# Nanobody swaps against a cyanobacterial acyl carrier protein

The surface this nanobody covered was a leucine-rich helix near the C-terminus of an acyl carrier protein from Cyanophyceae, together with flanking acidic residues and part of the N-terminal loop. Nothing was measured: the structures were predicted, and the effect of each swap was inferred from how the modelled interface was rated.

Target: MTQIQTTSSFTTESIQAWFIAQIAEQTSIDPEDIDVNDRFDNFGLNSARAMLIASRAEKMLGFQLSPSWLWHYPTIAGLSQRLAEEAQQLEADLLQTLDHRNPSPSPQRNRNQINS

Starting nanobody: QVQLQESGGGLVQAGGSLRLSCAASGRTFSIGAMGWFRQAPGKEREFVAAIIVASGRTYDADSVKGRFAISRDNAKNTVYLQMNSLKPEDTAVYYCAAALIIPLRSGRRTELYWGQGTQVTVSS

The two are predicted to dock like this:
Amino acid sequence: MTQIQTTSSFTTESIQAWFIAQIAEQTSIDPEDIDVNDRFDNFGLNSARAMLIASRAEKMLGFQLSPSWLWHYPTIAGLSQRLAEEAQQLEADLLQTLDHRNPSPSPQRNRNQINS
Amino acid sequence: QVQLQESGGGLVQAGGSLRLSCAASGRTFSIGAMGWFRQAPGKEREFVAAIIVASGRTYDADSVKGRFAISRDNAKNTVYLQMNSLKPEDTAVYYCAAALIIPLRSGRRTELYWGQGTQVTVSS
């Protein structure tokens, strides 16, 4: 597995487009009127709709969204960039797990390679 | 806990095709990647192919590139290995593997789980 490609299908641009679609669905704002540099709290989402979008994002991306990320990245553009970086890291971690040399059926876990 | 059950192995003539399946059960929501490995008698287990669940990206070993294809159905619980243009050197026990994402308080770790294997024998 020596030539593993590291390019994720989750890019800043694809995640931005996904958020635009989700916000448009939940708010009926025209997608063309959604500014990726606006804060999420400017779109009129109630807490239930915001939690739904967050839950859908976690399901799509395959990792939990840190609560602190919305504090630090409160716009579509900023959060999408942060999520793309995390998605790339997750794919790298999964590939490293699959690249574990000479694996055999075993209950032993390789903690030092995964957690560092 | 995840259980993996392979099926679809058997005897096939060189040049032929075979499709392996791997059904996952249990805590399948934690699966981040699935893959296939193989082990021929007297040799070390080697990577064959993998798919990343969230992105759908696939990876193939050079020895099978262009001949084997991994895929996953939309239910996310079953992966397939389509094996074409089979050669006698493809003879091995094929193992399904799943890499699980285990959340931690301050991050995550991954663990690898294995199926029991299915025999593929390619006769010349």
């Amino acid at each position: 597995m020596t030539q593993i490609q590291t390019t994720s299908s989750f890019t800043t641009e694809s995640i931005q487009a996904w958020f635009i679609a989700q916000i448009a669905e939940q708010t009926s704002i025209d997608p063309e009127d959604i500014d990726v540099n606006d804060r999420f709290d400017n779109f009129g989402l109630n807490s239930a709709r915001a939690m739904l979008i967050a839950s859908r994002a976690e399901k799509m991306l395959g990792f939990q969204l840190s609560p602190s990320w919305l504090w630090h990245y409160p716009t579509i553009a900023g959060l999408s960039q942060r999520l793309a970086e995390e998605a790339q890291q997750l794919e790298a971690d999964l590939l490293q797990t699959l690249d574990h040399r000479n694996p055999s059926p075993s209950p032993q876990r390789n903690r030092n390679q995964i957690n560092s | 806990q995840v259980q993996l059950q392979e099926s679809g192995g058997g005897l096939v003539q060189a040049g032929g095709s075979l499709r392996l399946s791997c059904a996952a059960s249990g805590r399948t929501f934690s699966i981040g990647a699935m893959g296939w490995f193989r082990q021929a008698p007297g040799k070390e287990r080697e990577f064959v192919a993998a798919i990343i669940v969230a992105s759908g990206r696939t990876y193939d070993a050079d020895s099978v590139k262009g001949r084997f294809a991994i895929s996953r159905d939309n239910a996310k619980n079953t992966v397939y290995l389509q094996m074409n243009s089979l050669k006698p050197e493809d003879t091995a026990v094929y193992y399904c593997a799943a890499a699980l994402i285990i959340p931690l308080r301050s991050g995550r770790r991954t663990e690898l789980y294995w199926g029991q294997g299915t025999q593929v024998t390619v006769s010349s």

Numbering is sequential along each chain, not by an antibody scheme. Every swap was made in the nanobody, and each step was compared with the working design, the best so far.

## 1. Leu112→Ser

Leu112 in CDR3 rested against target Thr97. Serine was computed to be favorable and was kept. It only grazed Thr97, but the pose shifted, bringing binder Phe37 onto target Asp99 and binder Ala99 onto target Leu94, which binder Ile52 left. The smaller side chain may have let the nanobody settle better along the helix.

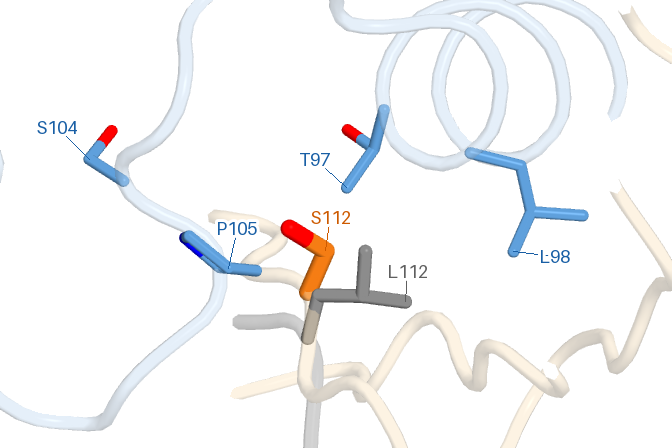
Leu112→Ser near target Thr97 and Leu98, with the old side chain gray, the new one orange and target residues blue. Dashes in these pictures mark polar contacts in a single prediction; the text counts only contacts that most of the models share.

## 2. Ala54→Ser/Ile101→Phe

Ala54 in CDR2 touched target Phe10, and Ile101 in CDR3 lay against target Leu90 and Leu94. The pair gave a large predicted loss and was dropped. In a shifted pose, Ser54 hydrogen-bonded to the backbone of target Leu61, while Phe101 retained only Leu90. Lost nonpolar packing at either site could be responsible.

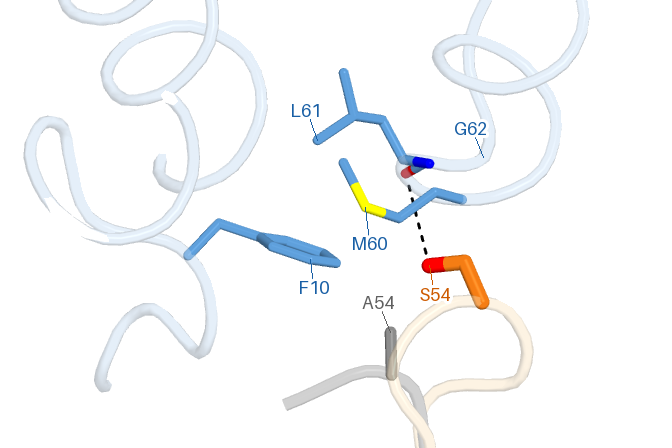
Ala54→Ser with target Phe10, Met60, Leu61 and Gly62.

## 3. Gly32→Ile/Ala98→Leu

Gly32 in CDR1 grazed target Leu94, and Ala98 in CDR3 grazed target Leu98. The combination was computed to be strongly unfavorable and was discarded. Neither larger side chain made closer contact, while the pose moved and binder Phe37 lost target Asp99. The added bulk may have disturbed the nanobody's own packing.

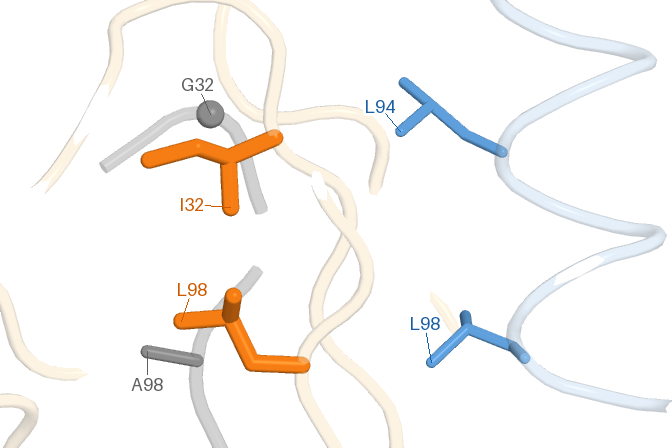
Gly32→Ile/Ala98→Leu with target Leu94 and Leu98.

## 4. Ala50→Phe

Ala50 in CDR2 just reached target Leu95 and Leu98. A predicted loss followed the swap, so alanine stayed. The ring packed against both leucines, which alone does not explain the result, though making room for it may have forced the accompanying shift in pose.

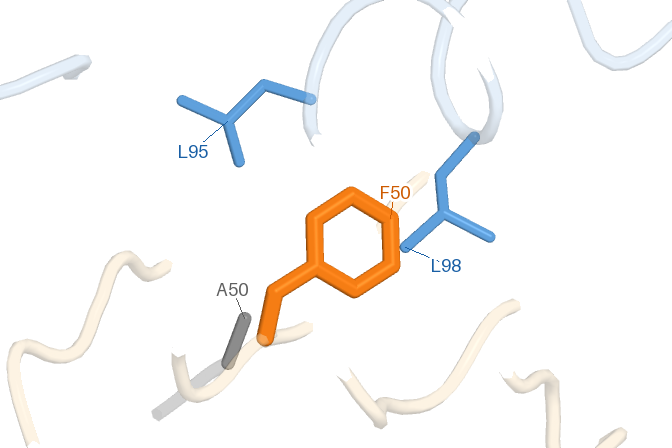
Ala50→Phe with target Leu95 and Leu98.

## 5. Met34→Val/Ala97→Pro

Met34 in CDR1 and Ala97 in CDR3 both made only glancing contact with target Leu98. These swaps brought a predicted gain and joined the working design. Val34 remained peripheral, whereas Pro97 packed against Leu98. Its compact nonpolar ring plausibly suited the leucine, but neither swap was tried alone.

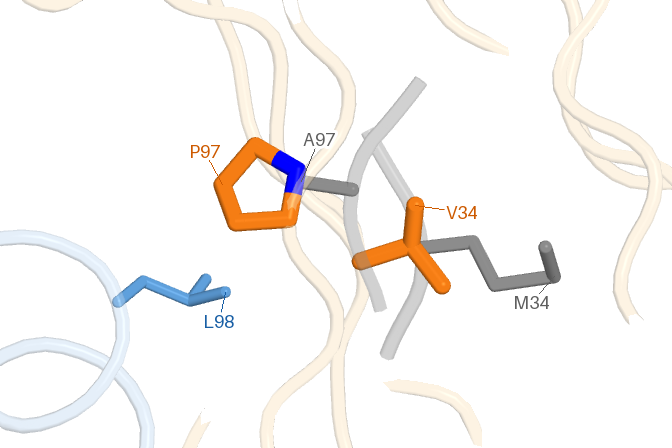
Met34→Val/Ala97→Pro with target Leu98.

## 6. Ser55→Asn/Pro97→Phe

Ser55 in CDR2 touched target Phe10 and hydrogen-bonded to target Glu91, while Pro97 sat against target Leu98. The predicted loss was large, and neither swap was kept. Both new residues preserved those contacts, and Asn55 added a hydrogen bond to target Ser9. However, the pose moved: binder Ile52 lost target Leu95, and binder Ala99 lost target Leu94 and Leu98. The bulky Phe97 may have pushed the helix away.

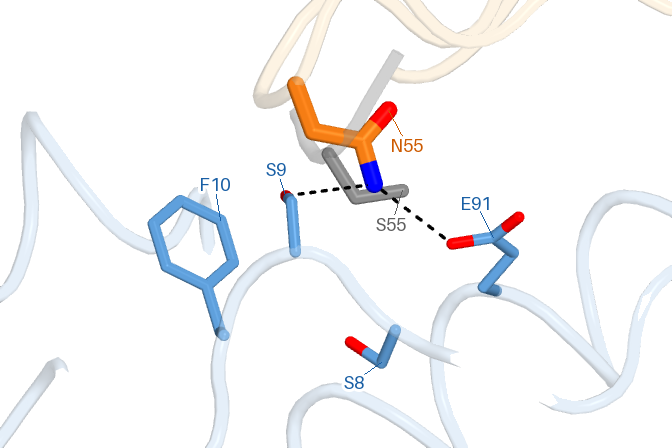
Ser55→Asn with target Ser9, Phe10 and Glu91.

## 7. Arg57→Asp/Ile101→Val

Arg57 in CDR2, initially salt-bridged to target Glu91, by now only brushed it and target Thr6 and Ser9. Ile101 lay against target Leu90 and Leu94. The pair was computed to be favorable and was carried forward.

Asp57 packed against target Ser8 and Ser9 and hydrogen-bonded to both the backbone and side chain of Ser9, while Val101 made only light contacts. The pose shifted, placing binder Phe47 and Tyr59 on target Ile4 and binder Ala54 on target Leu61. The short carboxylate's hold on the loop probably outweighed its closeness to the like-charged Glu91.

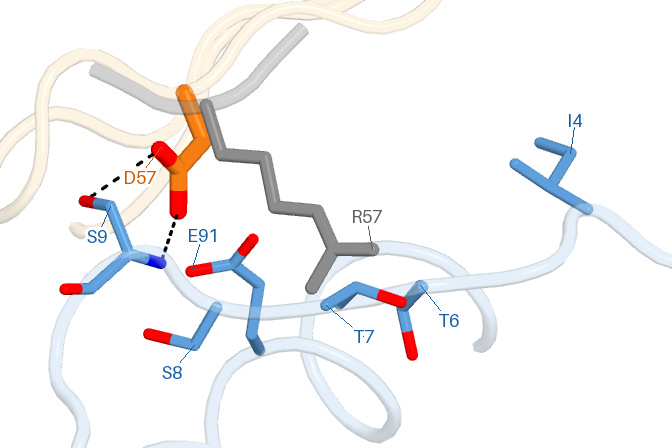
Arg57→Asp with target Ser8, Ser9 and Glu91.

## 8. Pro97→Phe/Arg108→Phe

Pro97 contacted target Leu98, while Arg108 in CDR3 lay along target Leu90 and formed a salt bridge with target Glu86. A large predicted loss ruled the pair out. Phe97 still touched Leu98, and Phe108 met target Leu90 and Asp93 without the salt bridge. Either swap could have contributed, though Phe97 was also present in step 6.

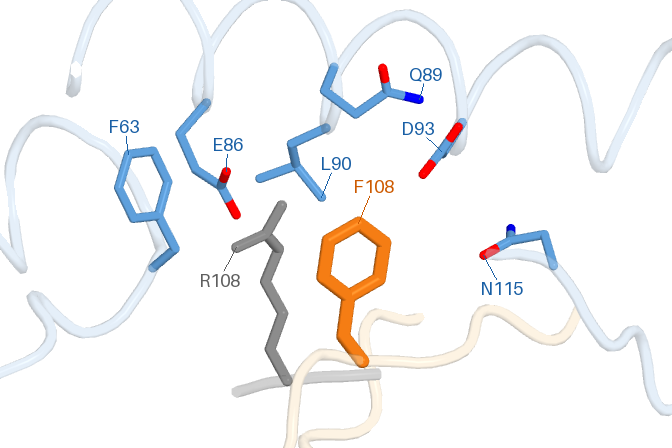
Arg108→Phe with target Glu86, Leu90 and Asp93.

## 9. Val101→Pro

Val101 lightly touched target Gly62, Leu90 and Leu94. Proline was computed to be unfavorable, and valine remained. Pro101 still skimmed the leucines, but CDR2 lost its packing against target Leu61 and Leu94, and binder Ser55 lost its hydrogen bond to target Glu91. Proline's constrained backbone may have altered CDR3 enough to unsettle the neighboring loop.

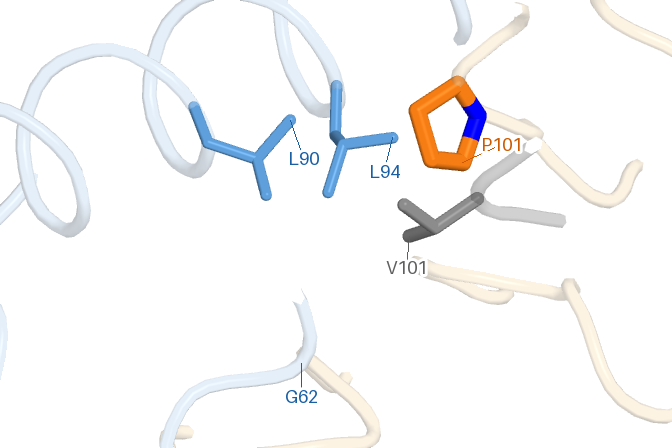
Val101→Pro with target Gly62, Leu90 and Leu94.

## 10. Asp57→His

Asp57 hydrogen-bonded to target Ser9 and sat close to target Glu91. The swap produced a predicted loss and was not retained. Histidine removed the like-charge pairing and hydrogen-bonded to target Thr7 and Glu91, but gave up Ser9. This suggests that holding Ser9 mattered more than relieving the repulsion.

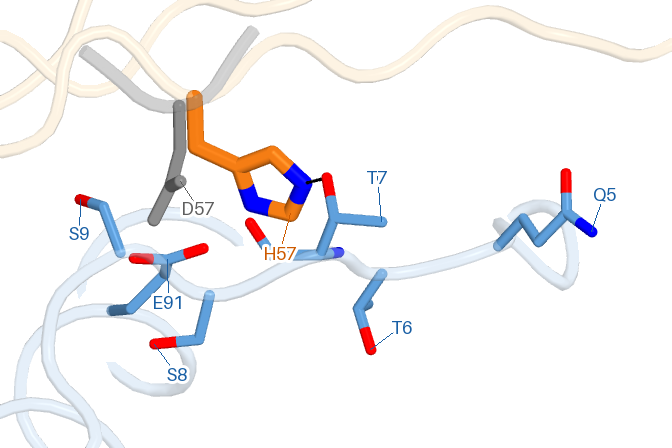
Asp57→His with target Thr7, Ser9 and Glu91.

## 11. Gly32→Phe/Ser112→Arg

Gly32 and Ser112 scarcely reached target Leu94 and Thr97, respectively. Computed to be unfavorable, the pair was set aside. Phe32 packed against target Gly62 and Leu94. Arg112 spread over target Thr97, Leu98, His100 and Arg101, hydrogen-bonding to the Leu98 backbone. The added contacts do not explain the loss, but the pose shifted and binder Ala54 left target Leu61, perhaps because of the extra bulk.

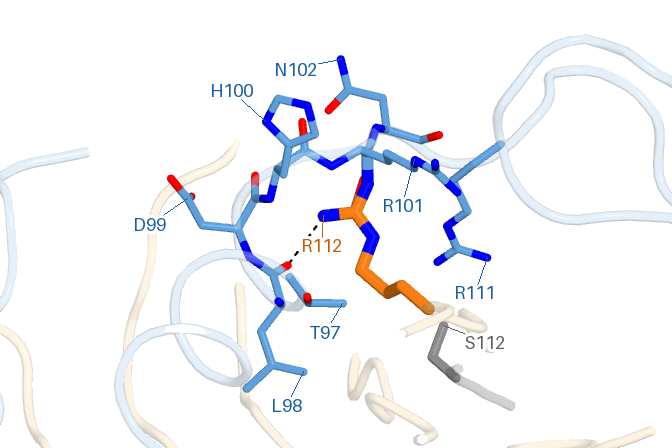
Ser112→Arg with target Thr97, Leu98, His100 and Arg101.

## 12. Arg108→Tyr

Arg108 paired with target Glu86 and leaned on target Leu90. The prediction was essentially unchanged, and the working design kept arginine. Tyrosine retained Leu90 and hydrogen-bonded to target Asp93, apparently compensating for the salt bridge. Tolerance of a ring here points toward Phe97 as the problem in step 8, although Phe108 lacked this hydroxyl.

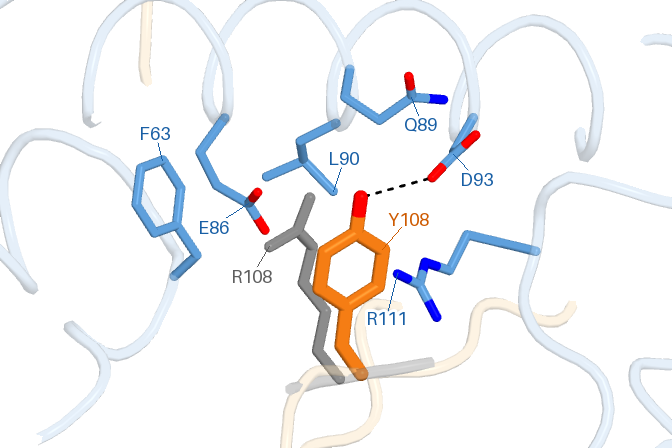
Arg108→Tyr with target Glu86, Leu90 and Asp93.

## 13. Ala33→Thr/Ala54→Leu

Ala33 in CDR1 sat on target Leu94, and Ala54 on target Leu61. The result was a predicted loss, so both alanines stayed. Thr33 additionally reached target Leu98, but Leu54 only skimmed Leu61 and its surroundings, and binder Ile52 lost Leu94. One or both sites may fit a methyl group better than a branched side chain.

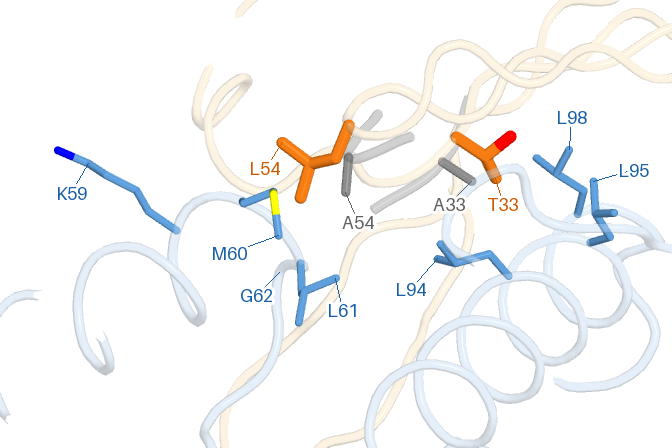
Ala33→Thr/Ala54→Leu with target Leu61, Leu94 and Leu98.

## 14. Val101→Ile

Val101 was in loose contact with target Gly62, Leu90 and Leu94. Restoring isoleucine was computed to be about neutral, and valine was retained. Ile101 packed against Leu90 in a shifted pose, while binder Ala54 lost target Leu61. Since this reversal mattered so little, the predicted gain in step 7 probably came from Asp57.

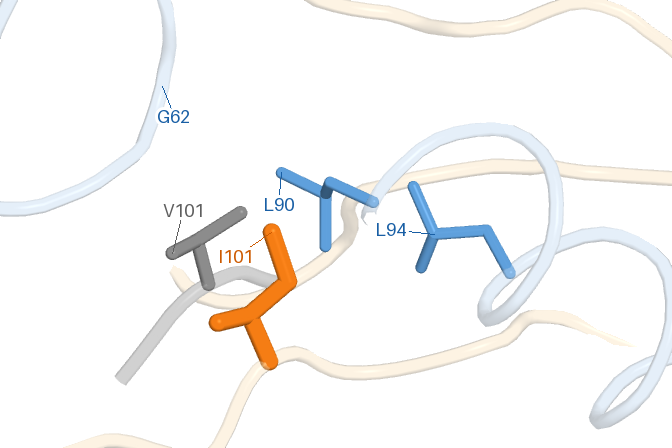
Val101→Ile with target Gly62, Leu90 and Leu94.

## 15. Ala99→Asn/Pro103→Leu

In CDR3, Ala99 nestled against target Thr97 and Leu98, and Pro103 brushed target Gln64. The swaps gave a large predicted loss and were rejected. The complex could not be modelled reliably, so no contacts explain the result. Asparagine may have crowded a nonpolar site, or removing proline may have loosened the loop.

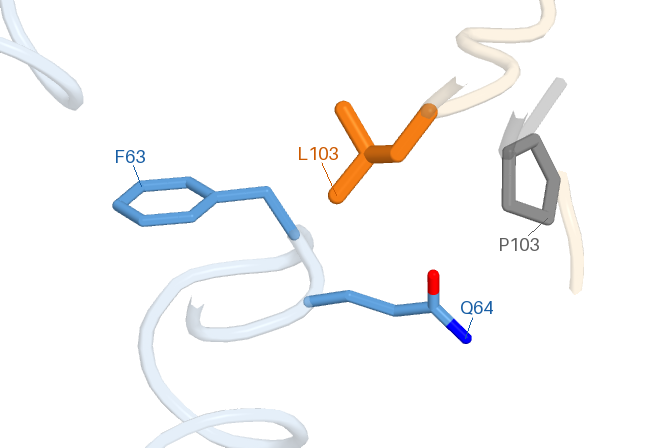
Pro103→Leu, with the variant laid onto the earlier design's pose, beside target Phe63 and Gln64.

## 16. Ala33→Ile/Tyr59→Val

Ala33 touched target Leu94. Tyr59 in CDR2 packed against target Ile4, Thr6, Glu91 and Leu95, and hydrogen-bonded to Glu91 and the backbone of target Thr7. The pair was computed to be unfavorable and was left out. Ile33 reached target Leu94, Leu95 and Leu98, but binder Ile52 lost the first two. Val59 kept only Thr6 and Leu95, without hydrogen bonds. Both crowding and a weaker bridge between loop and helix are plausible causes.

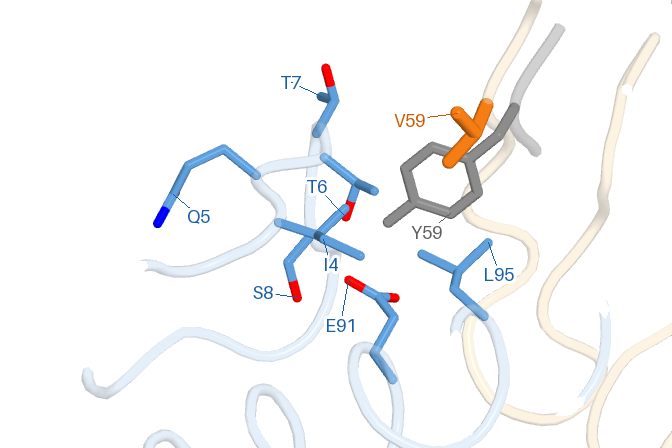
Tyr59→Val with target Ile4, Thr6, Thr7, Glu91 and Leu95.

## The resulting design

The best design was that of step 7, carrying Met34→Val/Arg57→Asp/Ala97→Pro/Ile101→Val/Leu112→Ser. It showed a large predicted gain over the start, with a confidently modelled interface.

Final nanobody: QVQLQESGGGLVQAGGSLRLSCAASGRTFSIGAVGWFRQAPGKEREFVAAIIVASGDTYDADSVKGRFAISRDNAKNTVYLQMNSLKPEDTAVYYCPAALVIPLRSGRRTESYWGQGTQVTVSS

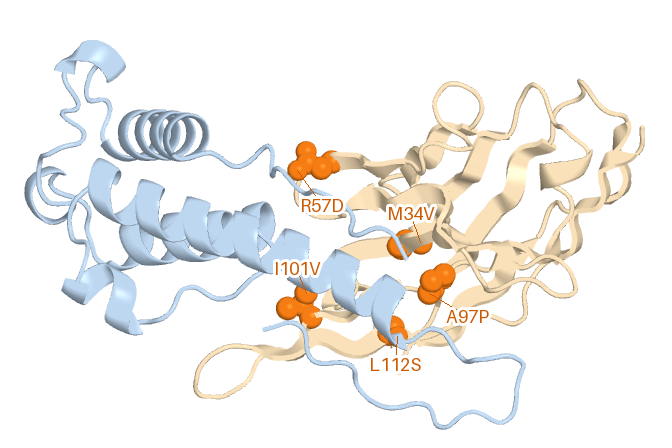
The whole final complex, with the target pale blue, the nanobody pale orange and side chains that differ from the start as orange spheres.

## What this target wants from a binder

The predictions favor compact nonpolar side chains against target Leu94, Leu95 and Leu98, supplied by binder Ala33, Ile52, Pro97 and Ala99 alongside framework Phe37. Between the target's N-terminal loop and Glu91, they favor hydrogen-bonding groups: binder Ser55, Asp57 and the bridging Tyr59. Binder Thr110 adds a modelled hydrogen bond to target Thr97. Binder position 108 accepts arginine or tyrosine, each covering target Leu90 while reaching an acidic residue. Valine or isoleucine suits binder position 101, and serine suits 112.

The predictions argue against phenylalanine at binder position 50, histidine at 57 and proline at 101. Less certainly, since these swaps came in pairs, they disfavor added bulk at binder positions 32, 33, 54, 98 and 99, phenylalanine at 97, and removal of Tyr59. Extra contacts made by a larger side chain often came at the expense of packing elsewhere.